# Side-chain swaps in a minibinder for D,D-heptose 1,7-bisphosphate phosphatase

The target was bacterial D,D-heptose 1,7-bisphosphate phosphatase.

Target sequence: MRRAVFLDRDGTINVDKGYVYRPEDLELLPGSAEGIRILNEAGFLVIVITNQAGIARGYYTEKDVQVFHEHLQNVLNAEGAHIDAFYYCPHHPEGLPPYNVECECRKPKPGLILRAQADWDIDLHSSWFVGDKSTDLAAAKAAGCMAILIGSDQYCFRAIKSVEGPVMVSTVLNAANLIINSK

Starting binder sequence: DPRWDFVLLVVDEMLALTESGDIDAGRRALEALREAYERIAPQLSERERRELERMYRDFREELEEHARARAAR

Structure prediction before any mutation:
């Protein structure tokens, strides 16, 4: 079985500008590419898990999200980093058909994490979820993986071992360093 | 640490709402979360307050989505 680091997209890897889907709107957060590269080099699968309710609301399409992910991958590749897989939920209960459904994939439900687990033969107990929202923490807890919260800058962090609660860090780079130094 | 206790409470209530779909229990949880926050808020820095208020808003938004989805059926 493989170890993975699951990453939220908007607000974790890139600046959350609200319904980001155009390649030209991609702005990496500081430390994202370097953090991902460190995780790649340490042998983790790096997998994006993202809610994309803009699809359900009719603001953009699944194809737009796929194109955005290809662009994100190209930008990361230029920095020596890569994402192994992208998973997104296109649903929202207040959206347009056929996306206005109760699904298992929209965070805080763990459905996308469990799908990635099946696709990649992942050991969730030795895997991590890094996100910036409480829905990310809830999805991680429901899936049985460890969690790191990306918070506001500059403050204090503790290593998560398996235990008390999420550790708050400021960047994916900080999260990566914490993860590779964990036992 | 009252900050971590609050974060864990939000996470637990969010999971309970998702599993049960019980809107009335979710509304009671929202009120309890507000009260818990208010008890600790005087002890927090401005930055810490913003972080915990974001956690509270995350739960409120999830509850509102569940409530609207239920009403649309």
């Amino acid at each position: 079985m493989r170890r993975a680091v699951f990453l939220d997209r908007d607000g974790t890897i890139n600046v959350d500008k609200g319904y980001v889907y155009r390649p030209e709107d991609l702005e990496l957060l500081p430390g994202s590419a370097e953090g991902i590269r460190i995780l790649n080099e340490a042998g983790f699968l790096v997998i994006v898990i993202t809610n994309q309710a803009g699809i359900a609301r009719g603001y953009y399409t699944e194809k737009d999200v796929q194109v955005f992910h290809e662009h994100l991958q190209n930008v990361l590749n230029a920095e020596g980093a890569h994402i192994d897989a992208f998973y997104y939920c296109p649903h929202h209960p207040e959206g347009l058909p056929p996306y206005n459904v109760e699904c298992e994939c929209r965070k805080p439900k763990p459905g996308l994490i469990l799908r990635a687990q099946a696709d990649w033969d992942i050991d969730l107990h030795s895997s991590w979820f890094v996100g910036d929202k409480s829905t990310d923490l809830a999805a991680a807890k429901a899936a049985g993986c460890m969690a790191i919260l990306i918070g506001s800058d500059q403050y204090c962090f503790r290593a998560i071992k398996s235990v008390e609660g999420p550790v708050m860090v400021s960047t994916v780079l900080n999260a990566a360093n914490l993860i590779i130094n964990s036992k | 640490d009252p900050r971590w206790d609050f974060v864990l409470l939000v996470v637990d209530e969010m999971l309970a709402l998702t599993e049960s779909g019980d809107i009335d229990a979710g509304r009671r949880a929202l009120e309890a979360l507000r009260e818990a926050y208010e008890r600790i808020a005087p002890q927090l820095s401005e930055r810490e307050r913003r972080e915990l208020e974001r956690m509270y808003r995350d739960f409120r938004e999830e509850l509102e989505e569940h409530a609207r989805a239920r009403a649309a059926r």

Every structure and every change in binding here was predicted by computer rather than measured.

## Helix 3 and the target's loops and strands

We begin with the swap E51->V in the binder's third helix, where the glutamate had hydrogen-bonded to the target's S152. The predicted effect was strongly positive, and this candidate became the template, the best design so far and the basis for further swaps. Valine settled against target M168, while binder R47 gained a salt bridge to target D153. A small nonpolar side chain probably suited the methionine's surroundings better than a charge did.

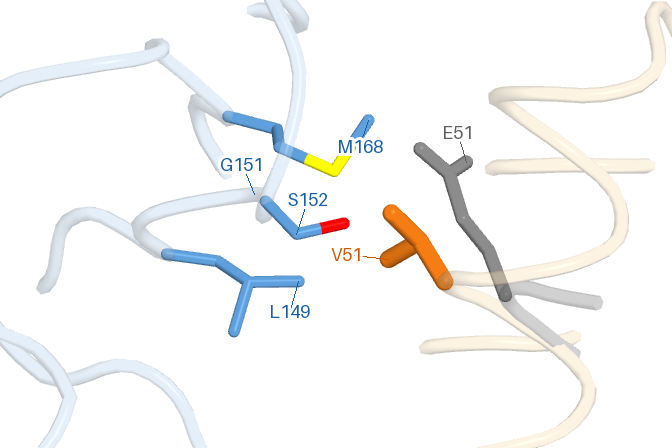
E51->V is shown with target S152 and M168, the old side chain in gray, the new one in orange and target residues in blue. In every panel, a dashed line is a polar contact in that particular model; the text goes by what most predictions agree on, which may be fewer bonds.

The next candidate combined V10->P with R47->D. V10, in helix 1, had only grazed target S134, and R47 had held that bridge to D153. The pair came out far behind in the prediction. Proline made no lasting contact, aspartate lay against target Y155, and binder T18 lost target P108. Proline may have distorted the helix, since it lacks a backbone hydrogen-bond donor, but its effect was not isolated.

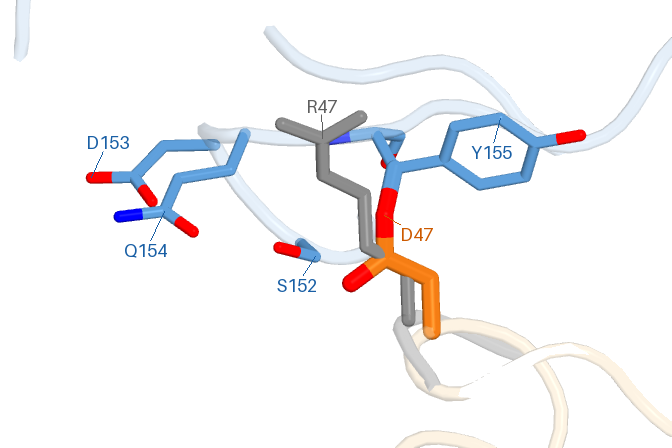
R47->D appears beside target D153 and Y155.

Then came V51->I and R54->E. The valine had rested on target M168, and the arginine had hydrogen-bonded to the backbone of target D132 and I150. This combination was computed to be highly unfavorable. Isoleucine kept M168 and also reached target C156, but glutamate put a negative charge near D132. Trading backbone hydrogen bonds for repulsion was a plausible cause, though the bulkier isoleucine could have contributed.

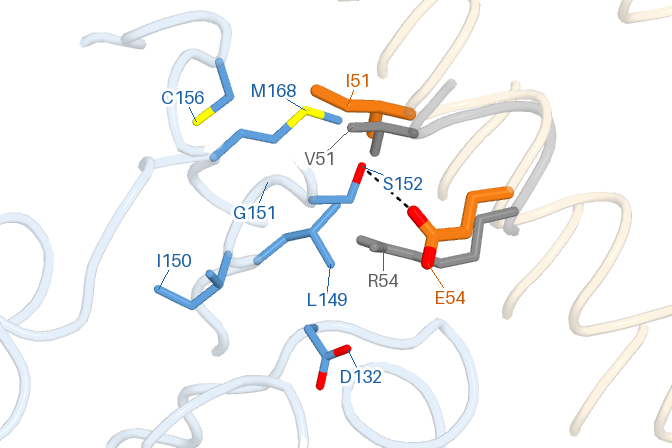
V51->I and R54->E are drawn with target D132, I150, C156 and M168.

Farther along helix 3, D58->M was paired with R68->E. D58 had hydrogen-bonded to both the backbone and side chain of target S134, while R68 had formed a salt bridge with target E94. The predicted effect was strongly negative, and the binder could not be placed reliably. There were thus no new contacts to interpret, although a glutamate facing E94 might be expected to repel it.

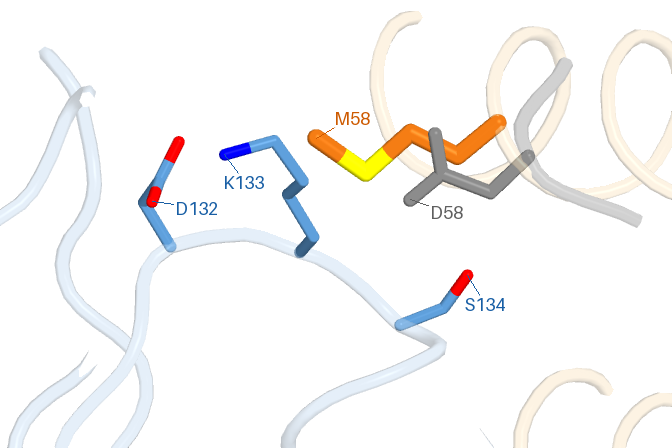
D58->M is shown near target D132, K133 and S134.

## Helices 1 and 2 and the target helix

Another candidate carried L15->W and M55->S. The leucine had nestled against target A138 and K141, and the methionine against target S134. Together the swaps were predicted to be very damaging, and the arrangement of the complex became uncertain. Extra bulk at one site or lost packing at the other could have been responsible.

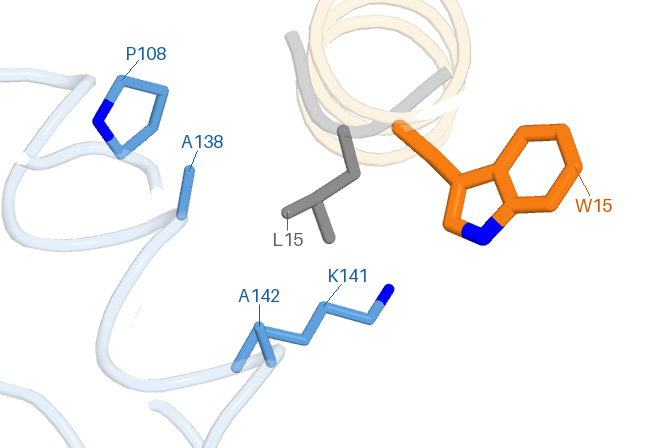
L15->W is overlaid on the template's pose, beside target A138, K141 and A142.

What about I23->P, in helix 2, where the isoleucine had no persistent contact with the target? It fell far behind the template in the prediction, with no trustworthy placement on the target. Contacts could not explain this. Proline may have disrupted a helix that supported the two binding helices.

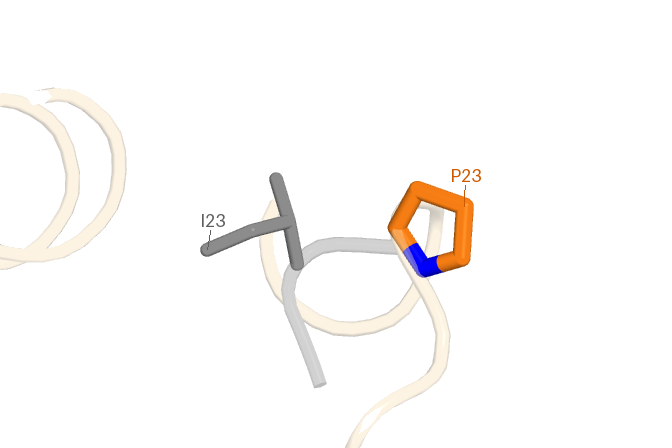
I23->P is shown with no target residue close enough to draw.

The swap L8->N, in helix 1, also replaced a residue without a steady partner on the target. It was computed to be favorable, and N8 joined V51 in the template. The asparagine merely brushed target P166, too little to account for the gain. Perhaps a polar residue was more comfortable than leucine at the edge of the interface.

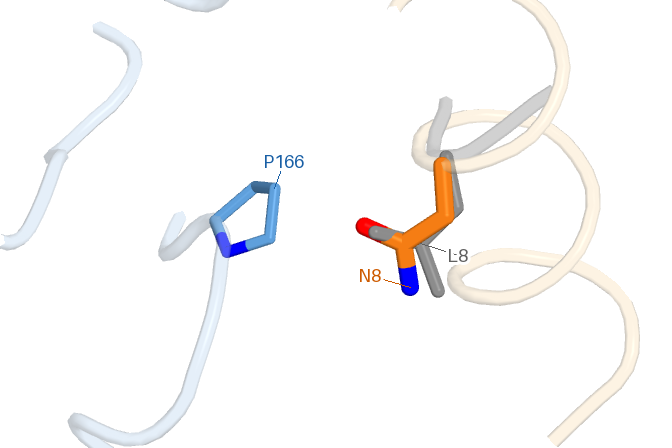
L8->N appears next to target P166.

Next, M14->Q came with R73->Y. M14 had fitted among target P108, S134, T135 and A138, whereas R73, at the binder's tail, had no regular partner. The predicted effect was negative. Glutamine retained only P108 and T135, and tyrosine stayed unengaged. Binder D58 also lost its hold on S134, although binder E62 gained a salt bridge to target R106. The polar glutamine probably filled this patch less well than methionine, but it was never tried alone.

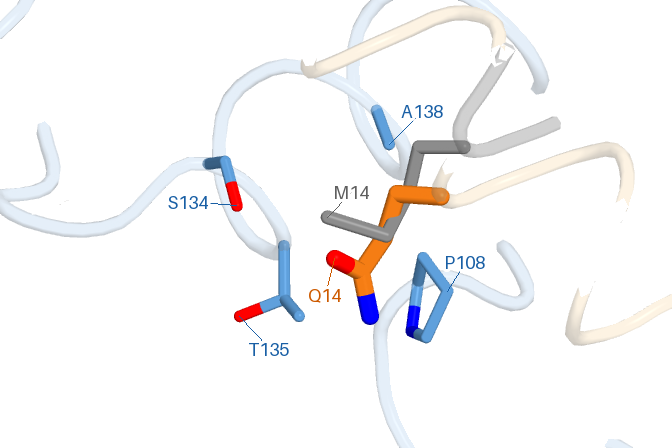
M14->Q is drawn among target P108, S134, T135 and A138.

## Around target S134 and A138

The following candidate joined R47->D to D58->E. In this template R47 had no stable contact, while D58 made both hydrogen bonds to target S134. The pair came out ahead in the prediction, and both swaps were carried forward. D47 met target F157, E58 kept the hydrogen bonds while leaning on target K133, and binder W4 picked up target S162. The added packing may have helped, though neither swap could claim the credit alone. The presence of D47 here also pointed toward proline as the trouble in the earlier pairing with V10->P.

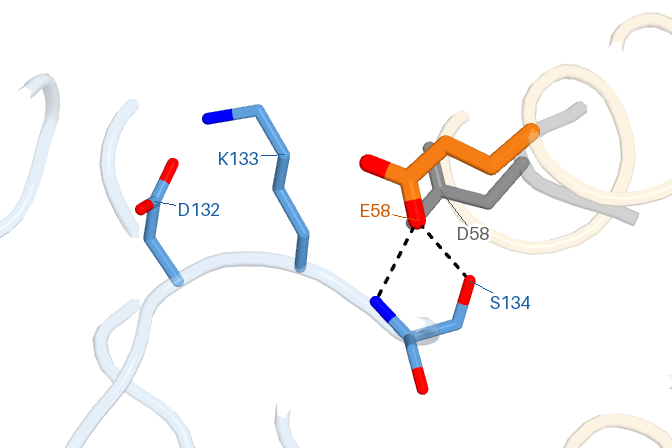
D58->E is shown alongside target K133 and S134.

L15->W then returned by itself, again replacing the leucine that lay on target A138 and K141. It was computed to be strongly unfavorable. The tryptophan touched target P110 and A142 instead, suggesting that its large ring could not fit where leucine had sat. This time no companion swap shared the blame.

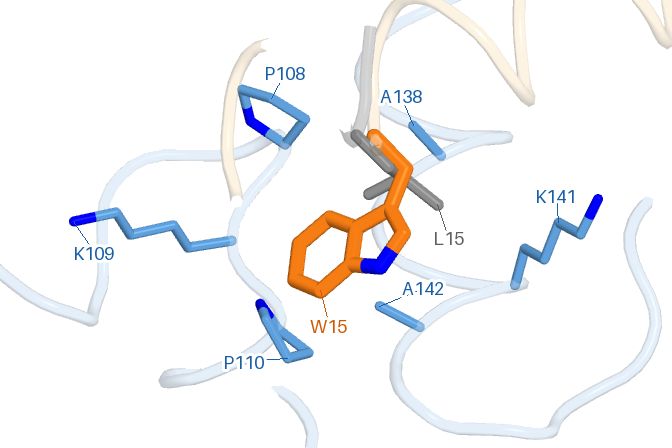
L15->W appears with target P110, A138, K141 and A142.

With E58->G, the binder gave up the side chain that touched target K133 and hydrogen-bonded to target S134. The swap was predicted to be tolerated, with essentially no change, and the template kept E58. Glycine scarcely reached S134, but binder V51, R54 and M55 gained contacts with target G151, I150 and K133, respectively. These may have compensated, or the hydrogen bonds may have been worth less than they looked, as often happens when water competes for the same partners.

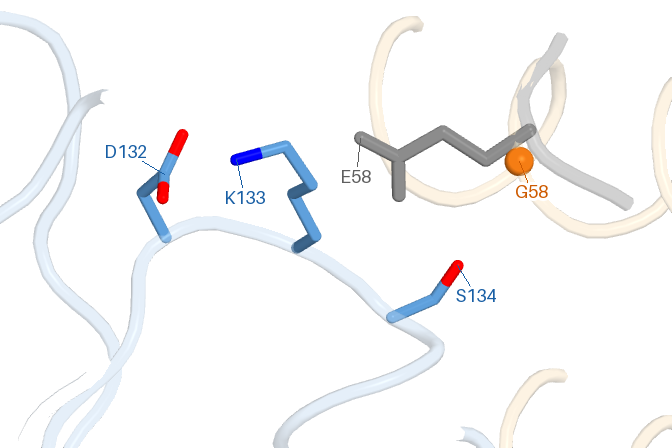
E58->G is drawn near target D132, K133 and S134.

Back in helix 1, V11->F replaced a valine seated against target L137, A138 and K141. The predicted effect was large and negative. Phenylalanine kept those partners and added target S134 and P166, yet binder L15 lost A138 and K141, and binder M55 lost S134. The ring seemed to prop the surfaces apart, gaining contacts at its neighbors' expense.

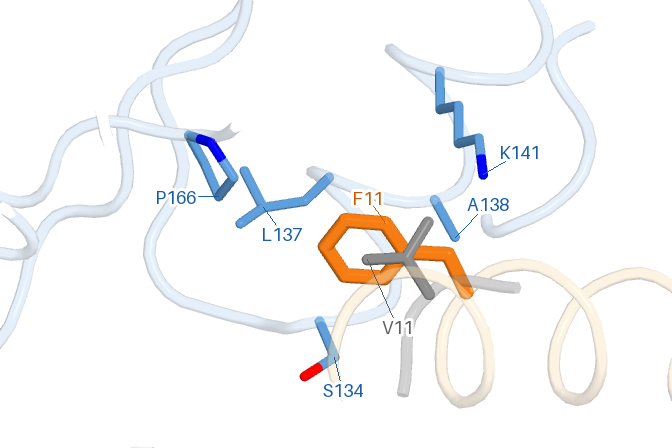
V11->F is shown with target S134, L137, A138, K141 and P166.

One position earlier, V10->N changed a residue that only skimmed target S134. This candidate came out behind in the prediction, even though asparagine formed a hydrogen bond to that serine. The bond may not have repaid the cost of taking a polar group out of water. Asparagine is also a poor helix former, a weakness that proline has in far greater measure.

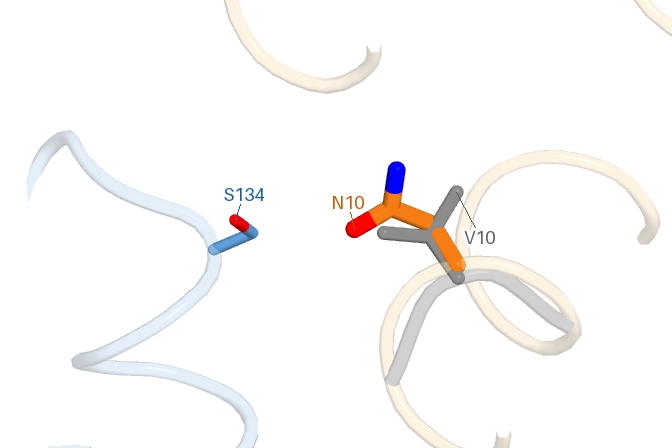
V10->N appears beside target S134.

## Helix 3 and the interface rim

The swaps E58->R and R68->Y came together. E58 had engaged target K133 and S134, and R68 had paired with the charge of target E94. The combination was predicted to be severely damaging. Arginine at 58 touched target T135 but sat near the positive target R106, while tyrosine lay on target P93 and E94 without a salt bridge. Both repulsion and the missing charge pair could have mattered.

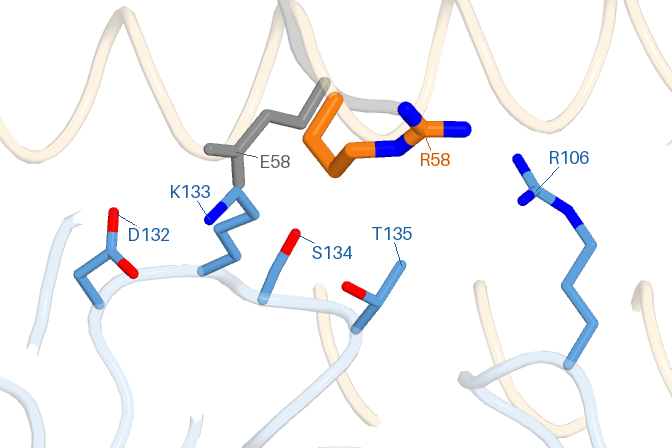
E58->R is drawn with target R106, S134 and T135.

In the candidate with V7->L and E62->D, the old valine had lightly touched target L137 and P166, and the old glutamate had rested on target T135. The computed effect was about neutral, so the template stood. Leucine just reached target L149, aspartate had no consistent contact, and binder M55 gained target K133. Neither position appeared to bear much load, unless opposing effects canceled.

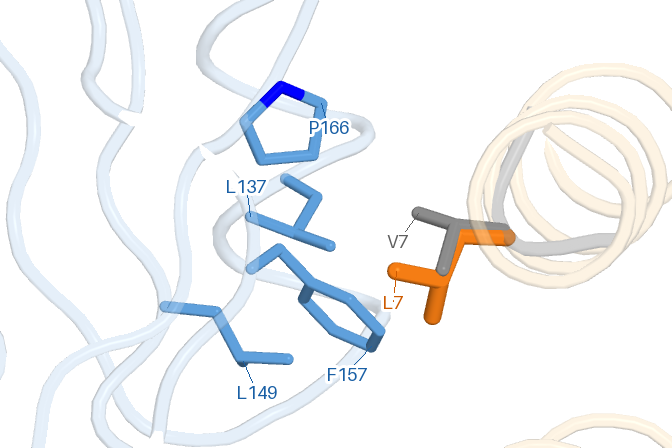
V7->L is shown near target L137, L149 and P166.

Then D47->E accompanied E58->I. D47 had leaned on target F157, while E58 had contacted target K133 and hydrogen-bonded to target S134. This pair was computed to be unfavorable. E47 shifted to target S152, and isoleucine kept only K133. Binder R54 gained a salt bridge to target D132 but also approached the like charge of K133. Since glycine had been tolerated at 58, lost hydrogen bonds alone were an unlikely explanation. A branched nonpolar group in a polar spot, or the departure from F157, may have mattered more.

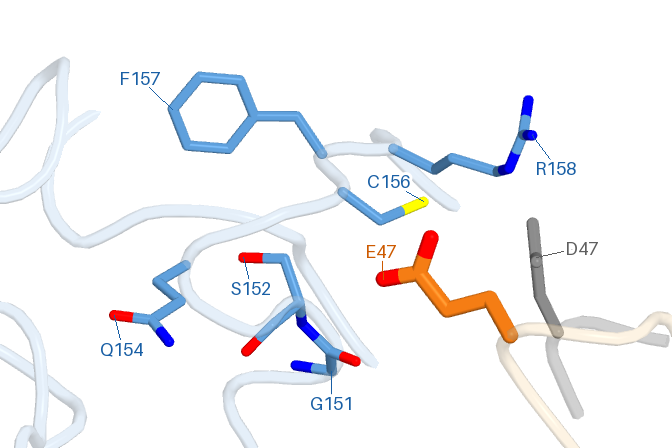
D47->E appears with target S152 and F157.

## Around target K141 and F157

With L15->Y, a tyrosine took the place of the leucine against target A138 and K141. It came out far behind in the prediction. Tyrosine touched only target A142, and binder W4 lost target S162, although binder R3 gained target F157. Like tryptophan, this ring had left leucine's partners, which again suggested a site too tight for large aromatics.

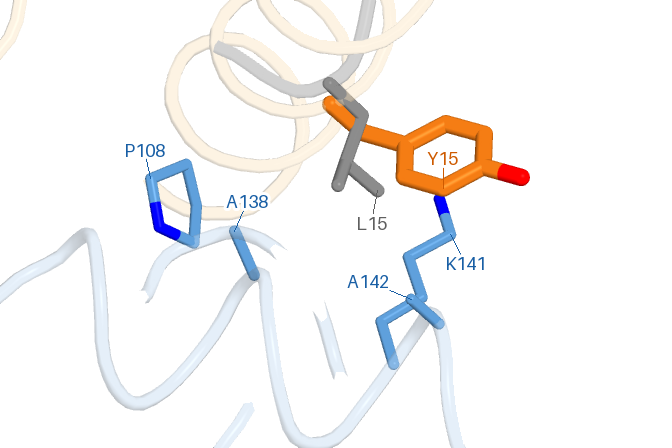
L15->Y is drawn beside target A138, K141 and A142.

N8->S and D47->P changed an asparagine in faint contact with target P166 and an aspartate lying on target F157. They were predicted to be tolerated, with no clear gain or loss, and the template was retained. Serine had no steady partner, proline met target D153, and binder W4 lost target S162. Position 8 seemed content with another small polar residue. Proline was perhaps easier to accommodate at 47 because it lay near the start of helix 3.

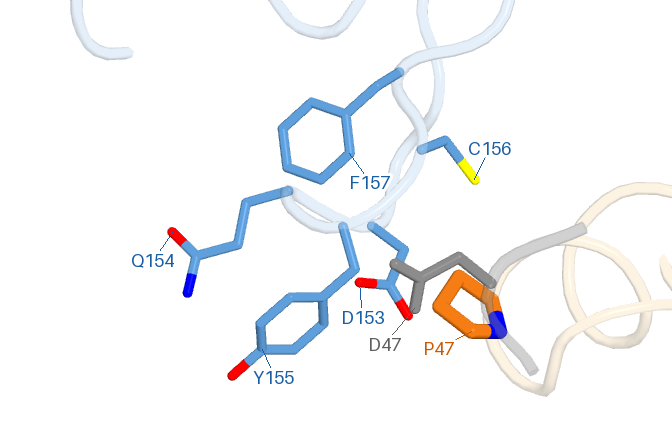
D47->P is shown with target D153 and F157.

## The whole interface

The best design overall carried L8->N, R47->D, E51->V and D58->E. It came out far ahead of the start in the prediction, with a confidently modeled interface.

Its sequence was: DPRWDFVNLVVDEMLALTESGDIDAGRRALEALREAYERIAPQLSEDERRVLERMYREFREELEEHARARAAR

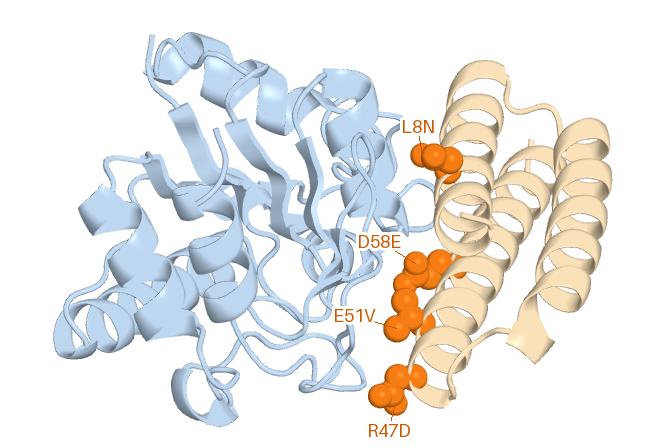
The whole complex is shown with the target in pale blue, the binder in pale orange and the side chains that differ from the start as orange spheres.

So what did this target want from a binder? On helix 1, the predictions favored nonpolar side chains of modest size around target A138: valine at 11, leucine at 15 and probably methionine at 14. Binder W4, D12 and T18 flanked these, with D12 forming a salt bridge to target K141, but those positions were never varied. A small polar residue was preferred at 8.

On helix 3, the clearest predicted preference was for a compact nonpolar residue at 51, against target F157 and M168. Paired swaps suggested keeping arginine at 54 for the backbone of target D132, methionine at 55 for target S134, and arginine at 68 for target E94. Aspartate at 47 and glutamate at 58 were favored together, although glycine served about as well at 58.

The predictions argued against aromatic rings at binder positions 11 and 15, asparagine at 10, and proline at 23 and probably 10. More tentatively, they favored avoiding like charges near target D132, E94 and R106. Above all, they favored side chains that fitted their own patch of the target while leaving their neighbors' packing intact.